Mutating a nanobody against a class II aldolase/adducin domain protein

The target was a class II aldolase/adducin domain protein from Bacilli.

Target sequence: MLYESERKDLCTVVKTMFDRFETNAAGGNVSVRINDDHIIMTPTLMSQQKLCDLTPYDILVVTMDEEIVEGDGKLTREINMHMACYKQNKKIGCVIHAHPRDSLFLQH

Starting nanobody, numbered sequentially along the chain: QVQLQESGGGLVQAGGSLRLSCAASGSISLILIMGWYRQAPGKQRELVAHSLGEAFTRYADSVKGRFTISRDNAKNTVYLQMNSLKPEDTAVYYCNAEQLLPSLKLEDYWGQGTQVTVSS

Backbone model:
Amino acid sequence: MLYESERKDLCTVVKTMFDRFETNAAGGNVSVRINDDHIIMTPTLMSQQKLCDLTPYDILVVTMDEEIVEGDGKLTREINMHMACYKQNKKIGCVIHAHPRDSLFLQH
Amino acid sequence: QVQLQESGGGLVQAGGSLRLSCAASGSISLILIMGWYRQAPGKQRELVAHSLGEAFTRYADSVKGRFTISRDNAKNTVYLQMNSLKPEDTAVYYCNAEQLLPSLKLEDYWGQGTQVTVSS
Repeated sequence: MLYESERKDLCTVVKTMFDRFETNAAGGNVSVRINDDHIIMTPTLMSQQKLCDLTPYDILVVTMDEEIVEGDGKLTREINMHMACYKQNKKIGCVIHAHPRDSLFLQH
Repeated sequence: QVQLQESGGGLVQAGGSLRLSCAASGSISLILIMGWYRQAPGKQRELVAHSLGEAFTRYADSVKGRFTISRDNAKNTVYLQMNSLKPEDTAVYYCNAEQLLPSLKLEDYWGQGTQVTVSS
């Protein structure tokens, strides 16, 4: 499994957001820059129960060309926004897009 | 390490208002969640309000409609506007922040607290 530790940590972040706010809006779509070639990302169309119960296999490994390398699920329609952030600013390490329309960025 | 500094507490008459502020400083990465908790003597600490970013808020039922949380993410500061204060709002109010590190670890931070006393 590629990036198993990082994918586990992302599952924990998503669960924390869900537990604190008890809504799917808090667990929208989240991505993390792993290196120059890959990001990891939450899949789209997650049920409320799934947000509590993500596993590393649910976290997608995605190329900078928006191709899935590993993981079960579908890319969000928001993938273009995430990729634009990473391409525009190399210091951005994490993009969080919560519905409705709040975006948070983690920089080095 | 992140330090949280509360301000704005004090003594106020019932029906009055106070505004609490809490500023985060230090080694800041991404402060994901900021919020307010309170603890009255002999009671457990309870959630008052917290915010995910600037858009998502949650309130305890006892303060809905009277208290408003807001954030200024550029300043890493959270506010609590407290209106229509009641004696039962008397407590120490604690600022809380949860930071997401580049390692994806979550770290939890607390302020020292500020006393709010509401007299009848």

All structures and binding changes here were computed rather than measured, with each outcome reflecting how a structure prediction model scored the variant's interface.

The first variant carried S29Y in CDR1 and was predicted to bind worse than the starting design. Ser29 had only grazed the target's Leu106 and Gln107, and with tyrosine there the model could not place the nanobody reliably. So little contact was at stake that the old interactions do not explain the loss.

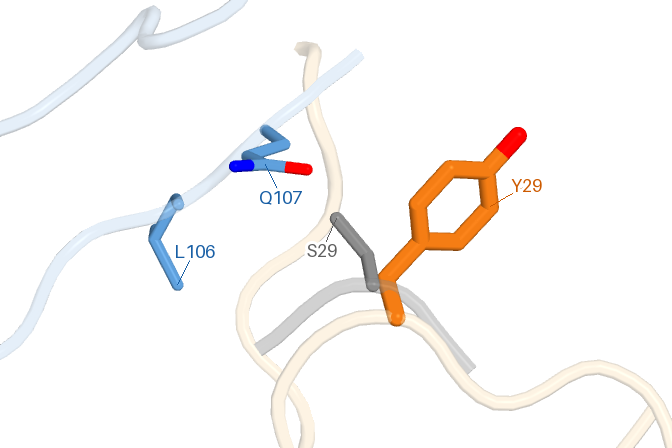
S29Y beside target Leu106 and Gln107, with the old side chain in gray, the new one in orange and target residues in blue. These views use one predicted model apiece and draw its polar contacts as dashes; only those that persist from model to model count as bonds in the text.

With L30I, also in CDR1, predicted affinity fell. Leu30 had rested against the target's strand residues Leu104 and Leu106, whereas the isoleucine variant had no dependable binding mode. Isoleucine is just as hydrophobic but branches closer to the backbone, so shape may have mattered here.

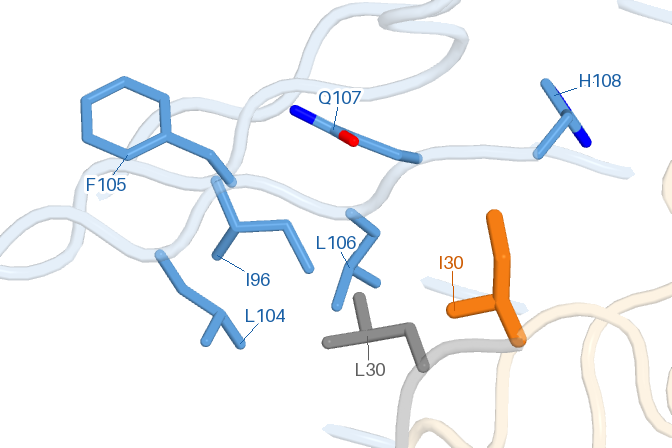
L30I with target Ile96 and the stretch from Leu104 to His108.

R58L in CDR2 was inferior by the score. Arg58 had donated a hydrogen bond to the backbone of the target's Arg20, which a leucine side chain cannot do. The modelled complex became uncertain, perhaps for want of that polar anchor.

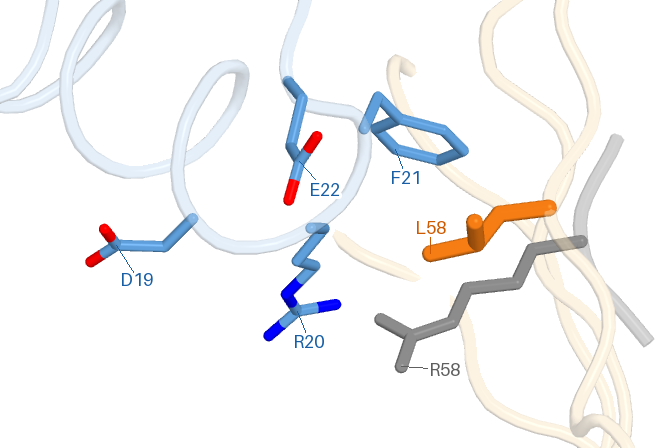
R58L near target Asp19, Arg20, Phe21 and Glu22.

The predicted effect of L30N was negative. It put a polar amide where CDR1 had met the target's Leu104 and Leu106, and no convincing arrangement emerged. Taken with the isoleucine result, this suggested that the site favored both leucine's greasiness and its shape.

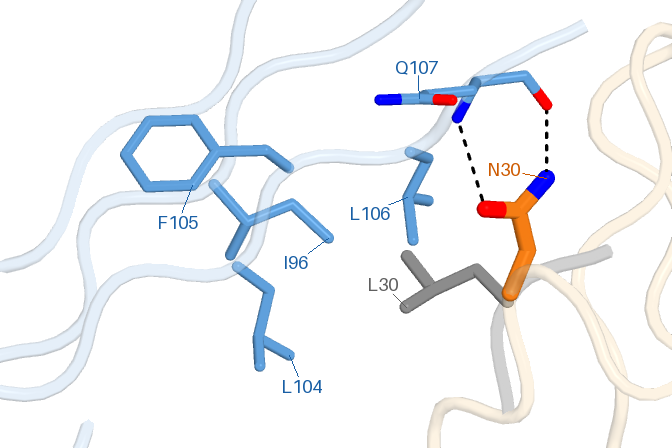
L30N with target Ile96, Leu104, Phe105, Leu106 and Gln107.

Combining S29F in CDR1 with L101T in CDR3 made binding less likely, by the model. Both original residues had lain at the fringe of the interface, brushing the target's Leu106, with Ser29 also near Gln107. The variant could not be positioned with confidence, and the loss could not be assigned to either mutation.

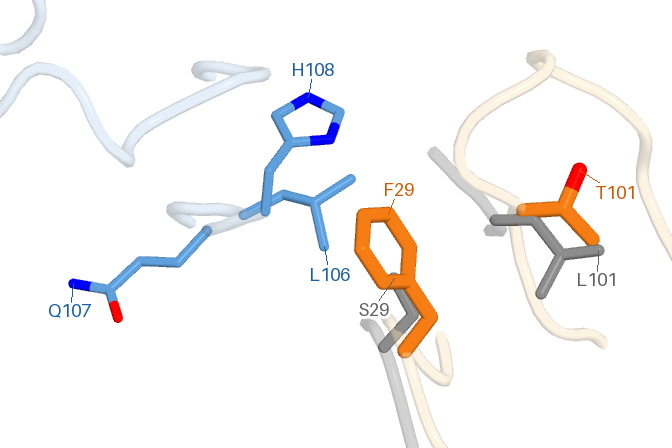
S29F and L101T beside target Leu106, Gln107 and His108.

L52I in CDR2 was predicted to bind worse. Leu52 had leaned on the ring of the target's helical Phe21, and the isomer left the docking unresolved. As at nanobody position 30, moving the branch point may have spoiled a close hydrophobic fit.

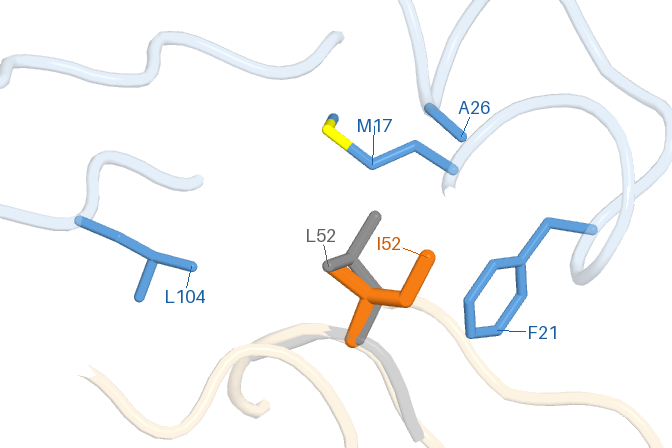
L52I, superimposed on the earlier design's pose, with target Met17, Phe21, Ala26 and Leu104.

Pairing S29F with S103G in CDR3 left predicted affinity essentially unchanged, and the starting design remained the incumbent. Phe29 made real contact with the target's Leu106, while Gly103, like the serine, only skimmed the target's Asp9. Elsewhere, nanobody Phe56 reached target Ala26 and nanobody Leu104 reached target Leu10. An aromatic ring could therefore be accommodated at position 29, although the added contacts brought no net gain.

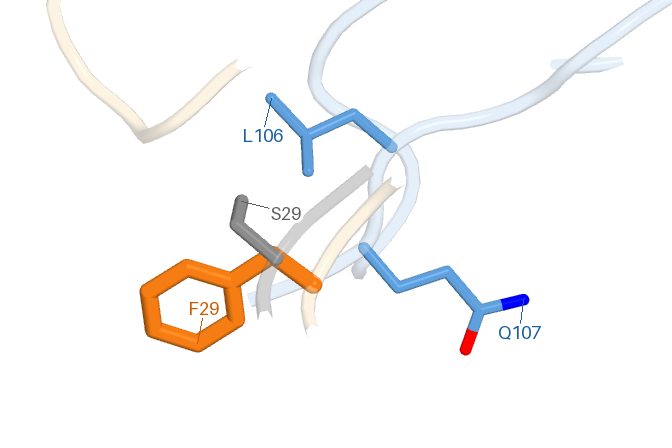
S29F against target Leu106 and Gln107.

H50L in CDR2 was superior by the score and became the incumbent. Leucine lay against the same target residues as histidine had, Arg20 and Phe21, but a wholly nonpolar side chain plausibly suited the phenyl ring and the arginine's aliphatic stem better. The surroundings also tightened: nanobody Tyr37 hydrogen-bonded to Arg20, Leu52 met the target's Met17, and Arg58 settled against Phe21.

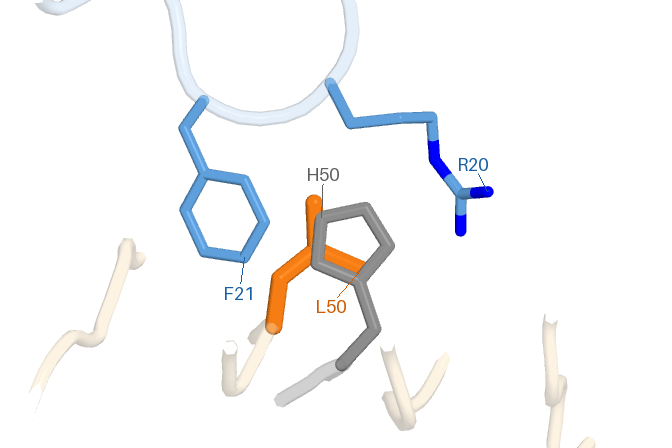
H50L against target Arg20 and Phe21.

Adding Q99E in CDR3 raised predicted affinity again, and this variant took over as the incumbent. Neither glutamine nor glutamate touched the target consistently, and the hydrogen bond from nanobody Tyr37 to target Arg20 disappeared. The contacts did not account for the gain, though an effect on loop conformation or overall charge was possible.

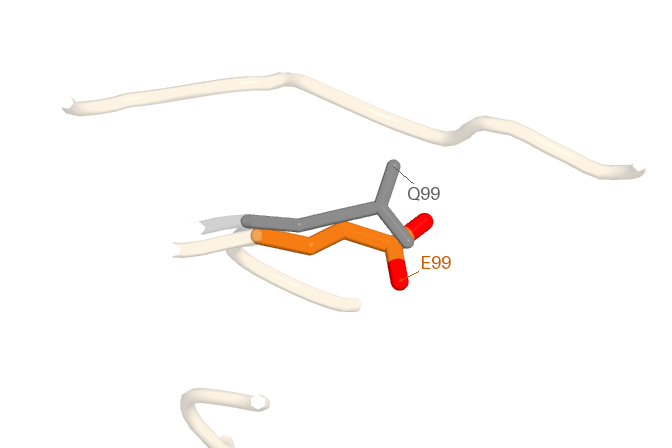
Q99E, with no target residue close enough to be drawn.

G53L in CDR2 together with L104F in CDR3 had a negative predicted effect. Phe104 kept the leucine's contacts with the target's Asp9 and Val32 and added Leu10, Val13 and Cys94. Gly53 had sat loosely by the target's Asp102 and Leu104, whereas Leu53 just reached Ile96. Meanwhile, the backbone hydrogen bonds from nanobody Glu54 and Ala55 to Asp102 were lost, suggesting that CDR2 had shifted.

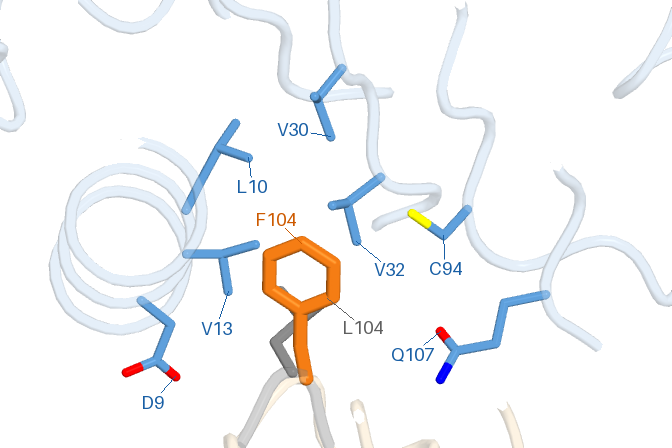
L104F, one of the paired mutations, among target Asp9, Leu10, Val13, Val30, Val32, Cys94 and Gln107.

On its own, L104F scored about level with the incumbent and was not kept. The ring again spread across the target's Asp9, Leu10, Val13, Val32 and Cys94, and nanobody Lys105 drew against Asp9. This pocket evidently had room for a larger hydrophobe without rewarding it. The comparison also pointed to G53L as the source of the preceding loss.

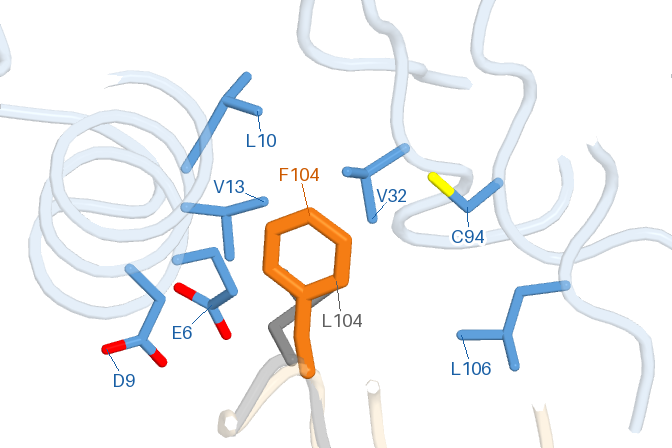
L104F with target Glu6, Asp9, Leu10, Val13, Val32, Cys94 and Leu106.

Predicted affinity fell sharply with L32N in CDR1. Leu32 had lain against the target's Met17, but asparagine contacted Ile96 instead. Nanobody Ile33 lost its hold on target Arg20, and Lys105 lost its salt bridge to target Asp9. New CDR3 contacts, from Leu100 to target Val13 and Cys94 and from Leu104 to target Glu6, did not compensate. Placing an amide in this hydrophobic patch was probably costly enough to rearrange the interface.

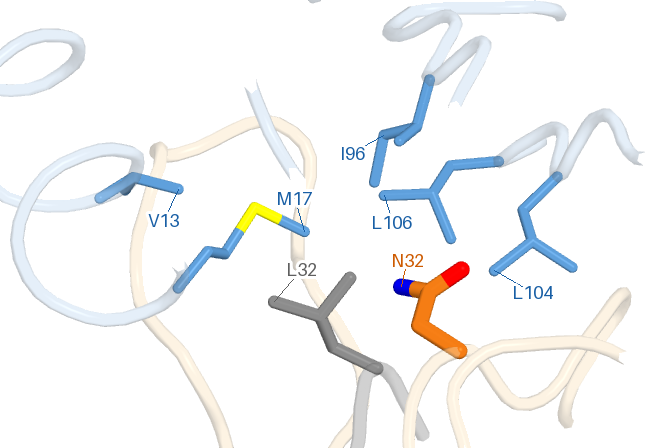
L32N among target Val13, Met17, Ile96, Leu104 and Leu106.

The G53A variant was less likely to bind than the incumbent, by the model. The added methyl pressed against the target's Asp102 and Leu104, and nanobody Pro102 gained contact with target His108, but Leu52 and Phe56 both came away from target Ala26. Since alanine and leucine each disturbed neighboring CDR2 contacts, the loop probably needed glycine's small size or backbone freedom.

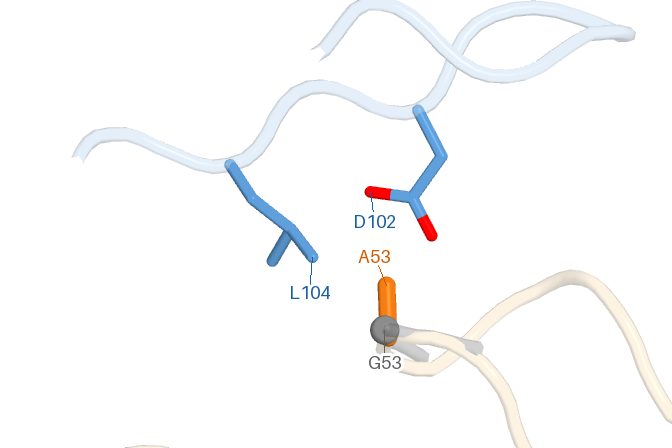
G53A beside target Asp102 and Leu104.

L50Y was predicted to bind far worse. Where Leu50 had fitted against the target's Arg20 and Phe21, tyrosine left the model without a credible complex. With leucine ahead of both histidine and tyrosine, this CDR2 position appeared to prefer a modest aliphatic side chain to a polar ring.

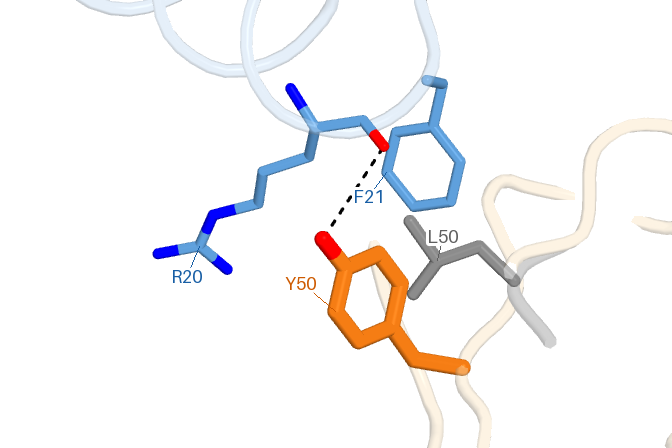
L50Y near target Arg20 and Phe21.

L52F proved inferior by the score. Phenylalanine retained the leucine's contacts with the target's Met17, Phe21 and Ala26 and extended to the strand residues Ile96, Ala98 and Leu104. The wider footprint did not explain a loss, although the ring may have crowded the site. Neither hydrophobic replacement had matched leucine here.

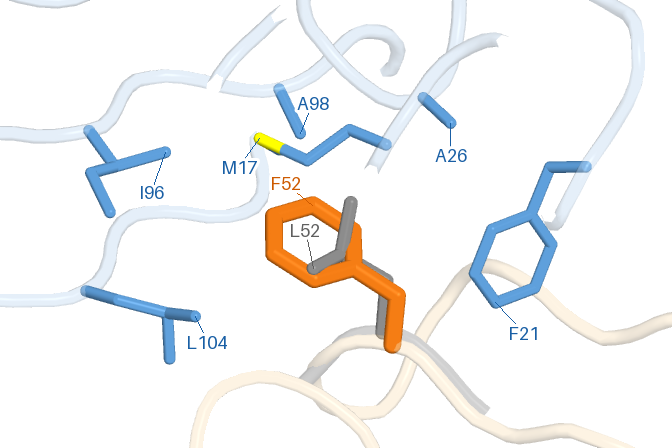
L52F among target Met17, Phe21, Ala26, Ile96, Ala98 and Leu104.

The predicted effect of R58W was strongly negative. In the incumbent, Arg58 hydrogen-bonded to the backbone of target Arg20, lay along Phe21 and Glu22, and formed a salt bridge with Glu22. The tryptophan variant had no well-defined docking. Like leucine, it lacked the positive charge and flexible reach that seemed to suit this junction of helix and loop.

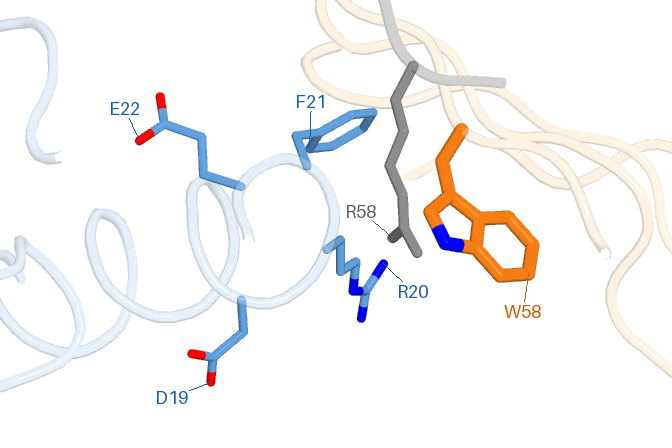
R58W near target Asp19, Arg20, Phe21 and Glu22.

With L101F and P102G together in CDR3, predicted affinity dropped. Before and after, both positions made only glancing contact with the target's Leu106, and position 102 also with His108. Exchanging proline for glycine might have loosened the loop, but the contacts offered no explanation and the mutations were not tested separately.

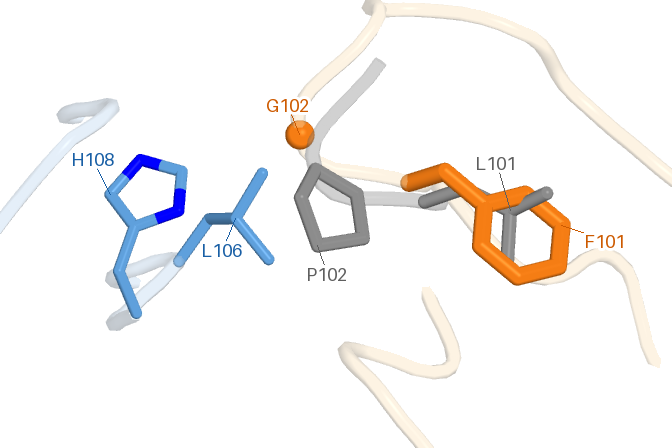
L101F and P102G beside target Leu106 and His108.

F56M in CDR2 combined with E98S in CDR3 was predicted to bind better and became the incumbent. Met56 kept the phenylalanine's contacts with the target's Phe21, Ala25, Ala26 and His99, giving up Thr23. Ser98 replaced a salt bridge to target Arg20 with a hydrogen bond, and nanobody Pro102 closed on target His108. Flexible methionine may have fitted more easily, or serine may have relieved crowding near Arg20, but neither could be credited alone.

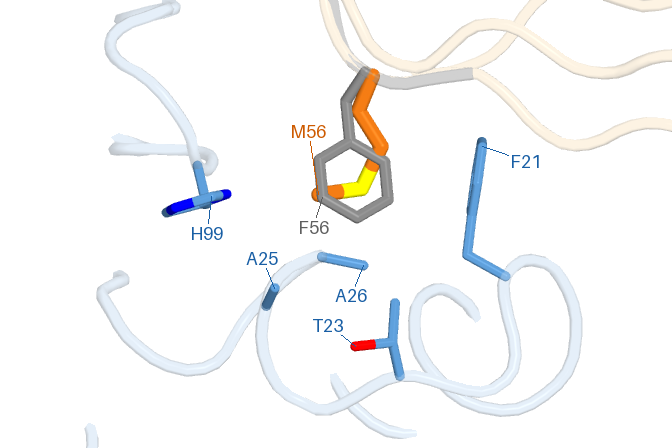
F56M with target Phe21, Thr23, Ala25, Ala26 and His99.

That variant was the best overall, carrying H50L, F56M, E98S and Q99E. Its interface was modelled with confidence, and it was predicted to bind far better than the starting design.

Final nanobody: QVQLQESGGGLVQAGGSLRLSCAASGSISLILIMGWYRQAPGKQRELVALSLGEAMTRYADSVKGRFTISRDNAKNTVYLQMNSLKPEDTAVYYCNASELLPSLKLEDYWGQGTQVTVSS

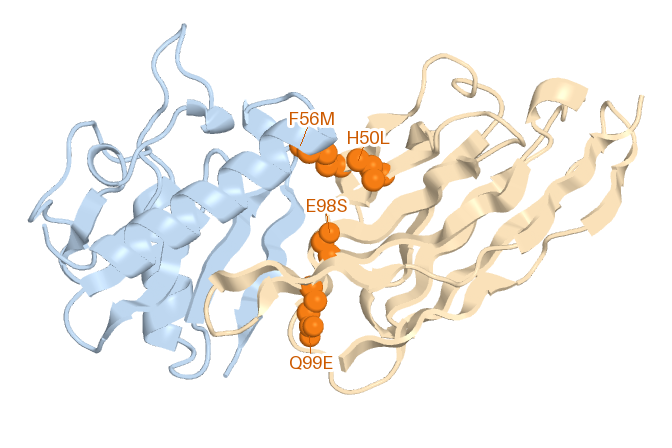
The final complex, with the target in pale blue, the nanobody in pale orange and side chains differing from the start as orange spheres.

For this target, the predictions favored well-fitted aliphatic side chains around its Met17 and Phe21, supplied by nanobody Leu32, Ile33, Leu50, Leu52 and Met56. Leucine was also preferred at nanobody position 30, against target Leu106. In CDR3, Leu100 and Leu106 covered target Val13, and position 104 accepted leucine or phenylalanine beside target Val32.

The favored polar anchors were nanobody Arg58, facing target Glu22 and the Arg20 backbone, and the backbone of Glu54 and Ala55, bonded to target Asp102, with glycine at position 53. In the final model, nanobody Lys105 also paired with target Asp9, while Ser98 and Asp108 engaged the Arg20 side chain. Glutamate was preferred at position 99 without any steady target contact.

The predictions argued against asparagine at nanobody positions 30 and 32, isoleucine at 30 and 52, aromatic rings at 50 and 52, added bulk at 53, and hydrophobic replacements for Arg58. Larger side chains repeatedly touched more of the target without improving predicted binding, so the model favored close fit and preserved polar anchors over extra contact.